# Minibinder designs against gamma-glutamylcyclotransferase

The target was gamma-glutamylcyclotransferase from Gammaproteobacteria.

Target sequence: MTIRVAVYGTLKKGLSNAHYLEHAHYLGTDCLTDIVLYDLGPWPGARLEASLGIDVEVYEIDTNQLQQLDELEDYDAIEPRNGMYDRIQIETRFGLAWVYLYLLPVEGRPRICSGGWLPGEGRDHRNMNDMEETTI

Starting binder sequence: MSELERALRRPLKRNKKFFMIKKGDKWYRGSVRVDRYINPDGTESREATAKIRGGRIDPEVKAEAKRIAEAYVAEYKDVPYTLEEVIQ

Modelled complex:
Amino acid sequence: MTIRVAVYGTLKKGLSNAHYLEHAHYLGTDCLTDIVLYDLGPWPGARLEASLGIDVEVYEIDTNQLQQLDELEDYDAIEPRNGMYDRIQIETRFGLAWVYLYLLPVEGRPRICSGGWLPGEGRDHRNMNDMEETTI
Amino acid sequence: MSELERALRRPLKRNKKFFMIKKGDKWYRGSVRVDRYINPDGTESREATAKIRGGRIDPEVKAEAKRIAEAYVAEYKDVPYTLEEVIQ
């Protein structure tokens, strides 16, 4: 069974969660016009909205890797509305791939309609009104 | 409570809070979910689940996630609850 994931945030090569995919089969990059990103500060979230194209990396993964990503993203397979992220299949140039979609409010968050997300582009310390932030 | 009594509980709307912890230059995502139930005898019971994500979790980050979760569930201190921690 072939499972693909298209990632746009902290799971990308060189970013903070890239280790989740270090043993996955990297297929390449794509540009998806079916999603936009919202900049949440330390990480982004995608919504199913038309865009000018969002850069993604596409990987082939197994069921154990998908389960680990679901736990990372707080995807609730029983009731997705209760999770931080949902996921859907979106067509890529490598075939259908899972894309995580952010479910929490995005009002007032910067919207990224093209290109990609990179941490630290002047937005890392933005106040997230609906999420408690603690520094230790 | 017996396993049968737990299975017969009627679920109510869940409460959930998301949070983040910064230590050094790293960020950790967390959540606390309060599952609410009506028991067969008509009383309410609650179960809280706290999660902190980020591969190898620093013990100090884990302790802070627990503190945040406990503060959140303190609103419900007059109702029995259990707190479960999940680290990834």

All structures and binding outcomes here were predicted by computer, and none was measured in an assay.

Design 1. In silico, the F19Y/M20R/K22R/K26L variant's affinity improved over the starting binder, which had no reliable bound structure. The binder's first strand paired with the target's C-terminal stretch, R20 making backbone hydrogen bonds with E132 and T134, and R22 with T134 and I136. R20 also lay against target P42, W43 and M131 and formed a salt bridge with E133, despite the nearby positive charges of R109 and R126. Binder Y19 rested on target E132, while L26, in the second strand, made no lasting contact. Arginine's long stem and charged tip plausibly suited this mixed nonpolar and acidic patch, though no change was tested alone. This became the current lead.

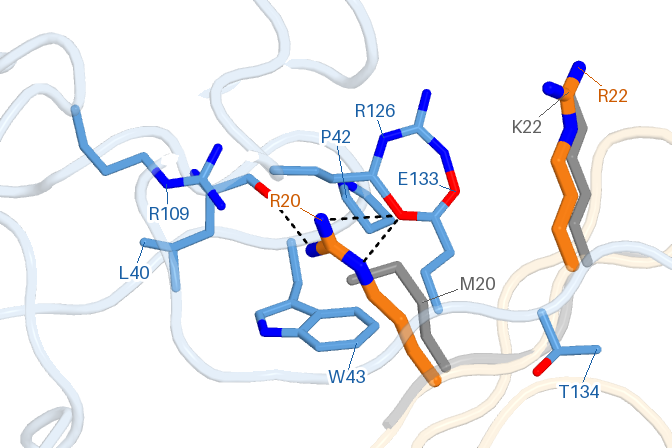
M20R and K22R near target P42, W43, E133 and T134, with old side chains gray, new ones orange and target residues blue. Only one of the repeated predictions is pictured each time, with dashes for its possible hydrogen bonds; the description keeps to bonds found in a majority of the models.

Design 2. With Y19L/I21V/S31H/E64R, predicted binding weakened sharply, and no dependable complex emerged. In the current lead, first-strand Y19 and I21 lay against target E132 and I136, second-strand S31 grazed D74, and E64 in the second helix leaned on T134 and I136. Smaller side chains and a charge reversal may have loosened the hold on the target's tail, but their effects could not be separated.

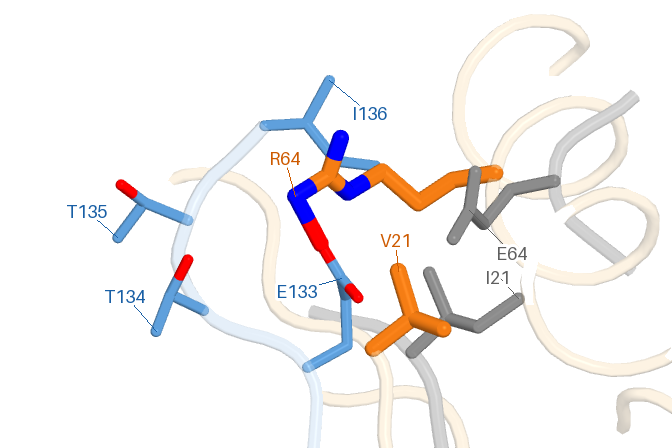
E64R and I21V beside target E133, T134, T135 and I136.

Design 3. Predicted affinity following R53K/G55P increased relative to the current lead. In the binder's third strand, K53 kept the arginine's salt bridge with target D74 and its hydrogen bond to the E71 backbone, but lost the contacts with L72. Loop position 55 stayed clear of the target, and binder E60 gained contact with target I136. Proline may have stiffened the loop, though the pair was only tested together. Both changes were carried forward.

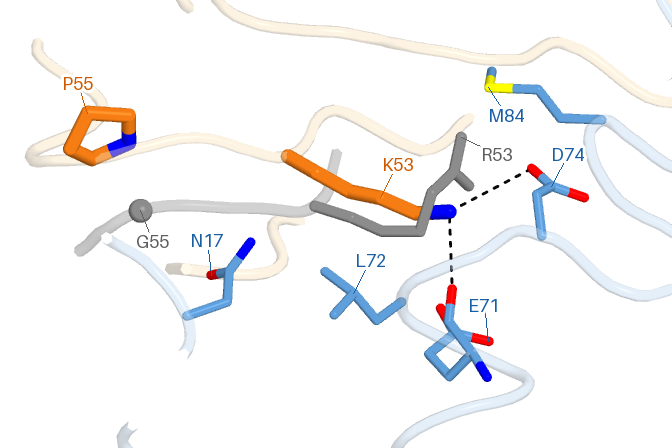
R53K and G55P with target E71, L72 and D74.

Design 4. Spread over the binder's first two strands and second helix, K16R/R33Y/K62L strengthened modelled binding. K16 had formed a salt bridge with target D74, whereas R16 hydrogen-bonded to the N82 backbone. Y33 gave D74 a hydrogen bond where R33 had made no lasting contact, and position 62 remained off the interface. Binder R14 also traded a salt bridge with target D76 for a backbone hydrogen bond to N82. These hydrogen bonds may have seated the binder better along the target's loops, and the design became the current lead.

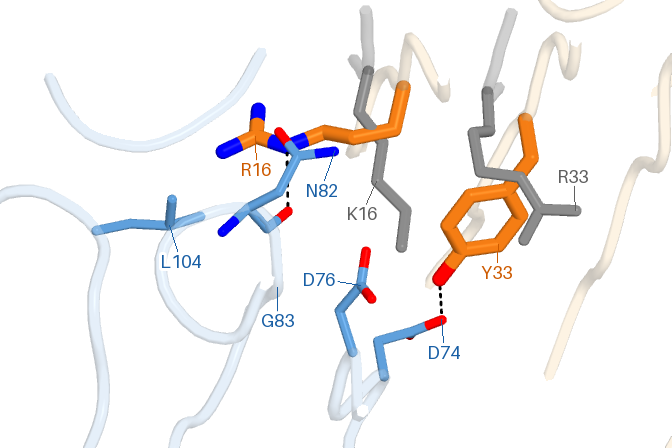
K16R and R33Y near target D74, D76 and N82.

Design 5. In silico, the K51L/K53E/V61R variant's affinity fell far below the current lead's, with no credible bound structure. Third-strand K51 and K53 had both formed salt bridges with target D74, while V61 in the second helix only brushed I136. Removing both positive charges and placing a glutamate near D74 probably created repulsion, although V61R may have contributed.

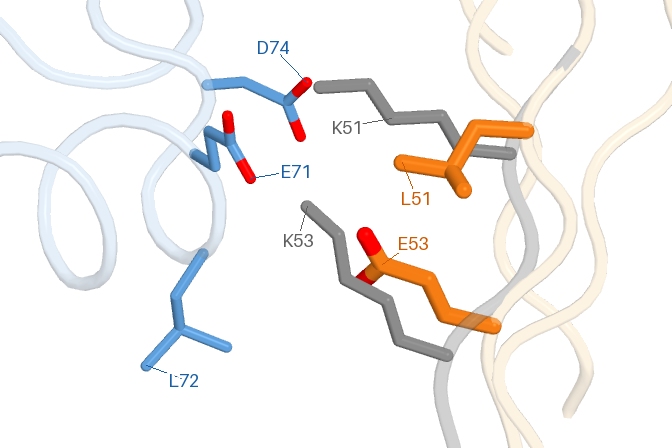
K53E and K51L, overlaid on the earlier design's pose, with target E71, L72 and D74.

Design 6. With K17Y/R20S/Q88K, computed binding weakened greatly, and the complex could not be placed reliably. First-strand K17 had formed a salt bridge with target E132, and R20 had reached across W43 and M131 to pair with D130. The binder's terminal Q88 only skimmed target Y20. Serine is too short to span R20's patch and tyrosine lacks lysine's charge, so either change could explain the loss.

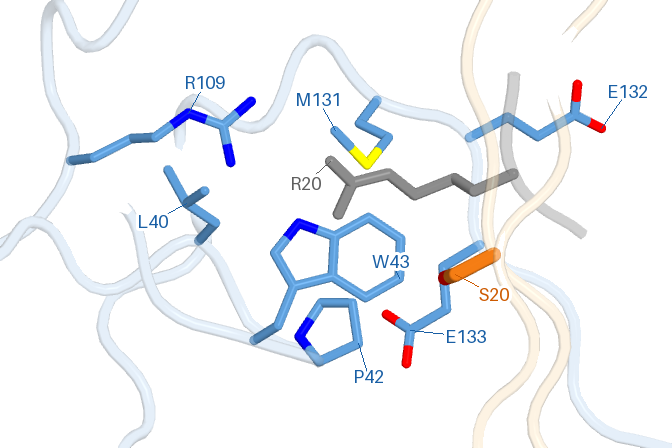
R20S among target L40, P42, W43, M131 and E133.

Design 7. Modelled affinity following K51Q increased over the current lead. This third-strand position gave up its salt bridge with target D74 and made only glancing contact with E71, so the contacts did not explain the gain. With binder Y33 and K53 already engaging D74, a second lysine may have been surplus. The change was carried forward.

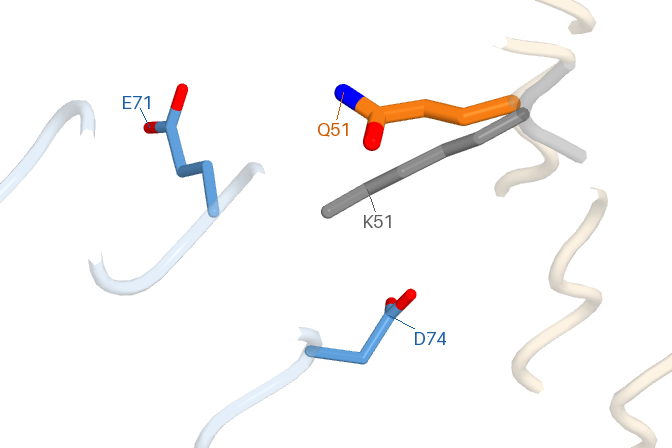
K51Q beside target E71 and D74.

Design 8. Across the binder's first three strands, F18Y/S31F/Y33F/K53Q weakened predicted binding. Y18 kept most of phenylalanine's packing and added hydrogen bonds to target D74 and the M84 backbone. F31 and F33 lay against D74 where serine and tyrosine had hydrogen-bonded to it. Q53 kept a hydrogen bond to the target's L72 backbone but lost the D74 salt bridge, although binder R16 gained one. Crowding a carboxylate with nonpolar rings may have cost more than the new contacts returned, and the current lead was kept.

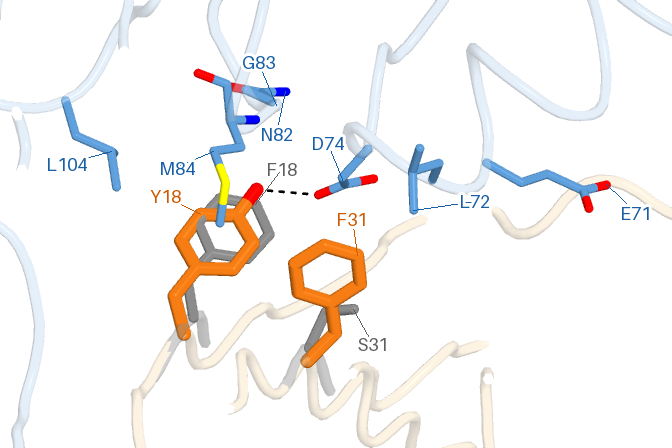
F18Y and S31F near target L72, D74, M84 and L104.

Design 9. In silico, the R20E/R22Q/K53R variant's affinity declined steeply from the current lead's, leaving no trustworthy complex. First-strand R20 had formed salt bridges with target D130 and E133, R22 had paired through its backbone with T134 and I136, and third-strand K53 had engaged D74. Glutamate at position 20 would face two acids, making repulsion a likely cause, though not an isolated one.

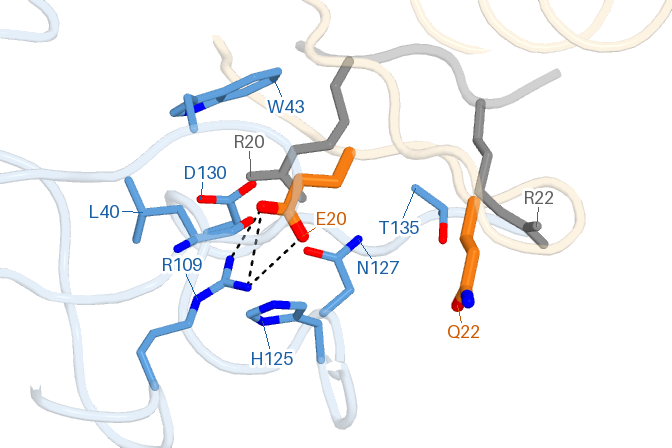
R20E and R22Q with target W43, R109, H125, D130 and T135.

Design 10. With R22L, predicted binding weakened greatly. Leucine kept this first-strand position's backbone hydrogen bonds to target T134 and I136, so the contacts did not account for the drop. Arginine's charge may have helped at a distance near the target's acidic tail.

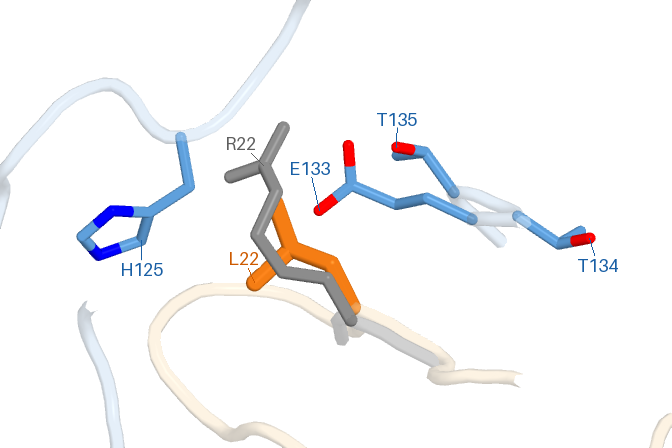
R22L beside target H125, E133, T134 and T135.

Design 11. Computed affinity following R22L/K23F/E64F decreased sharply against the current lead. L22 again kept the backbone pairing, while first-strand F23 and helical F64 covered the same target residues as before, I136 for both and T134 for F64. Binder R20 lost its salt bridge to target D130, and F18 lost contact with M131. The added rings did not rescue R22L, which was already costly alone.

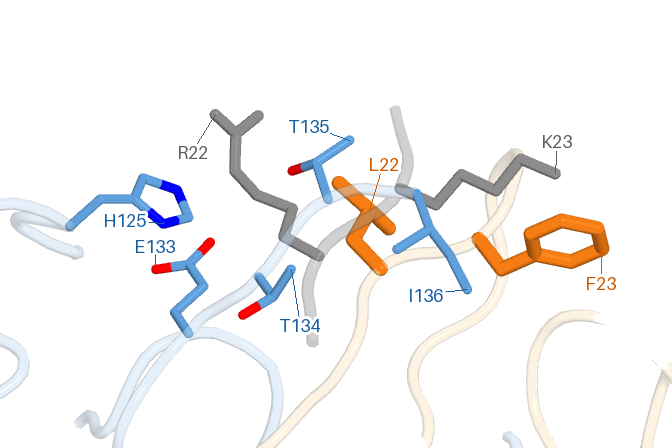
R22L and K23F with target E133, T134, T135 and I136.

Design 12. In the binder's first two strands and second helix, Y19Q/R29Y/E60L greatly weakened modelled binding, and no reliable complex was found. Y19 had rested on target E132 and E60 on I136. R29 had lain against target W43 and M84, hydrogen-bonded to the L72 backbone and formed a salt bridge with E73. Losing that combination was a plausible cause, though this design could not single it out.

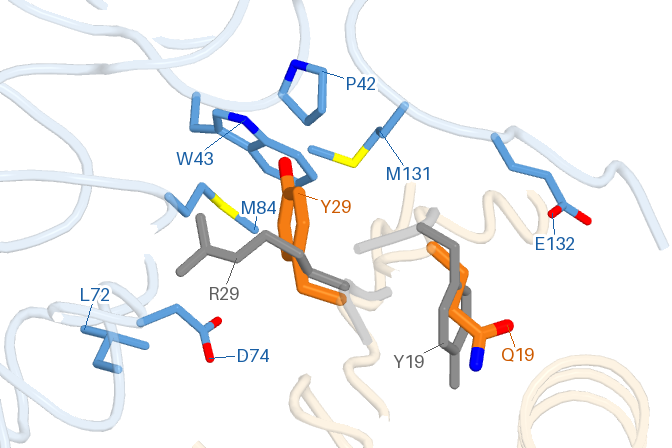
R29Y and Y19Q, overlaid on the earlier design's pose, near target W43, L72, M84 and E132.

Design 13. In silico, the Y19F/K53R/V86E variant's affinity dropped far below the current lead's, with no convincing bound structure. Binder Y19 had touched target E132, K53 had engaged E71, L72 and D74, and fourth-strand V86 had just brushed Y20. The first two changes were conservative, and arginine at 53 had been compatible with a complex in design 1. V86E may have disturbed the binder's sheet, but the contacts gave no clear explanation.

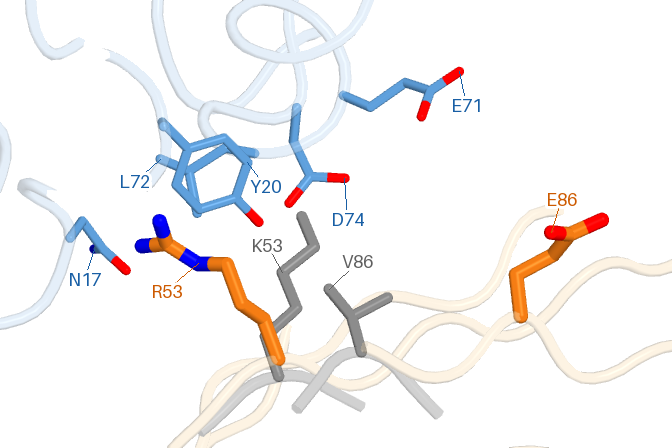
K53R and V86E, overlaid on the earlier design's pose, with target Y20, E71, L72 and D74.

Design 14. With R29Y, predicted binding weakened drastically, and the binder had no dependable placement. Tyrosine in this second-strand position could not replace arginine's salt bridge with target E73, and its rigid ring may have fitted poorly against W43 and M84. This change alone could have accounted for design 12's result.

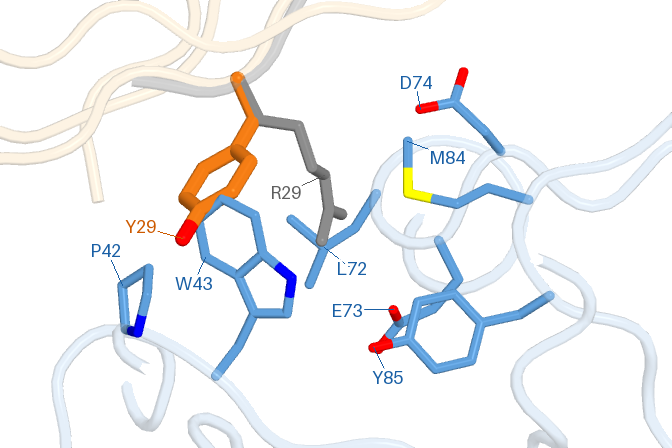
R29Y, overlaid on the earlier design's pose, among target W43, L72, E73 and M84.

Design 15. Modelled affinity following F18I/Y33H decreased steeply from the current lead's, and no credible complex remained. First-strand F18 had nestled against target D74, G83, M84, L104 and M131, while second-strand Y33 had hydrogen-bonded to D74. Isoleucine probably filled that hollow less well, and the shorter histidine may not have reached D74. Neither was tested alone.

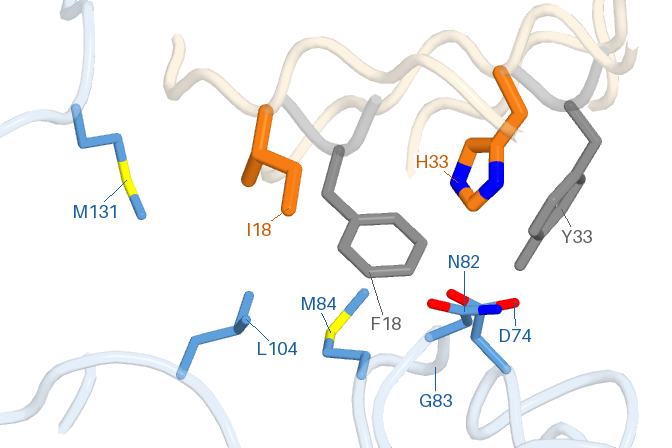
F18I and Y33H near target D74, G83, M84, L104 and M131.

Design 16. In the binder's first two strands, I21T/W27R greatly weakened predicted binding and left no reliable bound structure. I21 had made nonpolar contact with target I136, and W27 had lain over P42 and E133. Both changes replaced a hydrophobic side chain with a polar one, which may have undone this packing or unsettled the binder's fold.

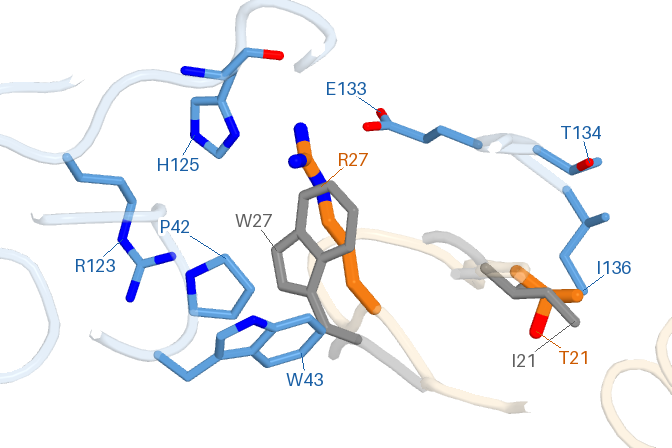
W27R and I21T, overlaid on the earlier design's pose, with target P42, E133 and I136.

Design 17. In silico, the R20M/Y33S/A50L/K53R variant's affinity declined sharply relative to the current lead, and its placement was uncertain. Returning binder position 20 to methionine removed the charge that paired with target D130 and E133, and S33 was probably too short to reach D74. In the third strand, A50 had been off the interface, while K53 had engaged D74. The lost polar contacts were plausible causes, but no single change could be blamed.

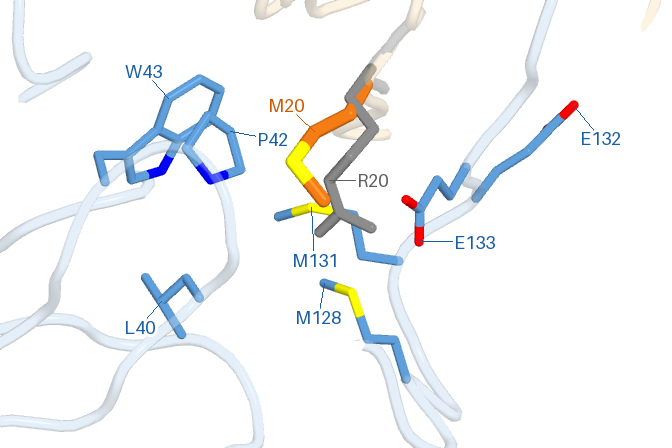
R20M among target P42, W43, M128, M131 and E133.

Design 7 was the best overall, carrying K16R/F19Y/M20R/K22R/K26L/R33Y/K51Q/R53K/G55P/K62L. It had a confidently modelled interface and was predicted to bind far better than the starting binder.

Final binder sequence: MSELERALRRPLKRNRKFYRIRKGDLWYRGSVYVDRYINPDGTESREATAQIKGPRIDPEVLAEAKRIAEAYVAEYKDVPYTLEEVIQ

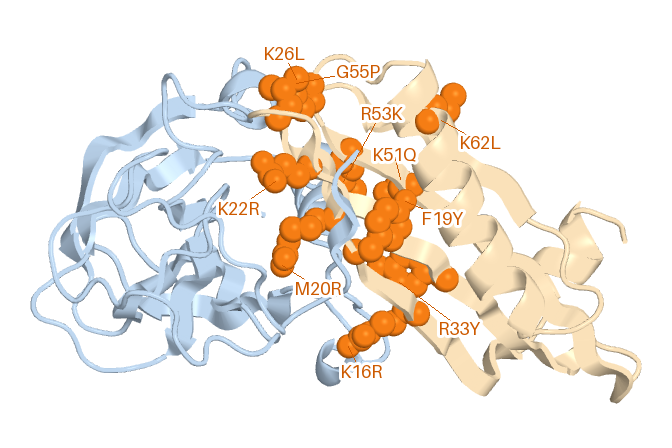
The final complex, with the target pale blue, the binder pale orange and side chains that differ from the start as orange spheres.

The predictions favored a binder strand that paired with target E132 to I136 through the backbone at positions 20 and 22, with arginine at both. Long, positive side chains suited the target's acids: binder K17 at E132, R20 at D130 and E133, R29 at E73 and K53 at D74. Target D74 also took hydrogen bonds from the hydroxyls of binder S31 and Y33, while glutamine was preferred to lysine at 51. Packing came from an aromatic F18 against target M84, L104 and M131, Y19 on E132, W27 on P42, and I21 on I136.

The clearest changes to avoid were R22L and R29Y, each of which sharply lowered predicted binding alone. Evidence from combined changes also argued against acids at binder positions 20 or 53, phenylalanines in place of the hydroxyl-bearing residues around target D74, and smaller or more polar replacements for the packing residues.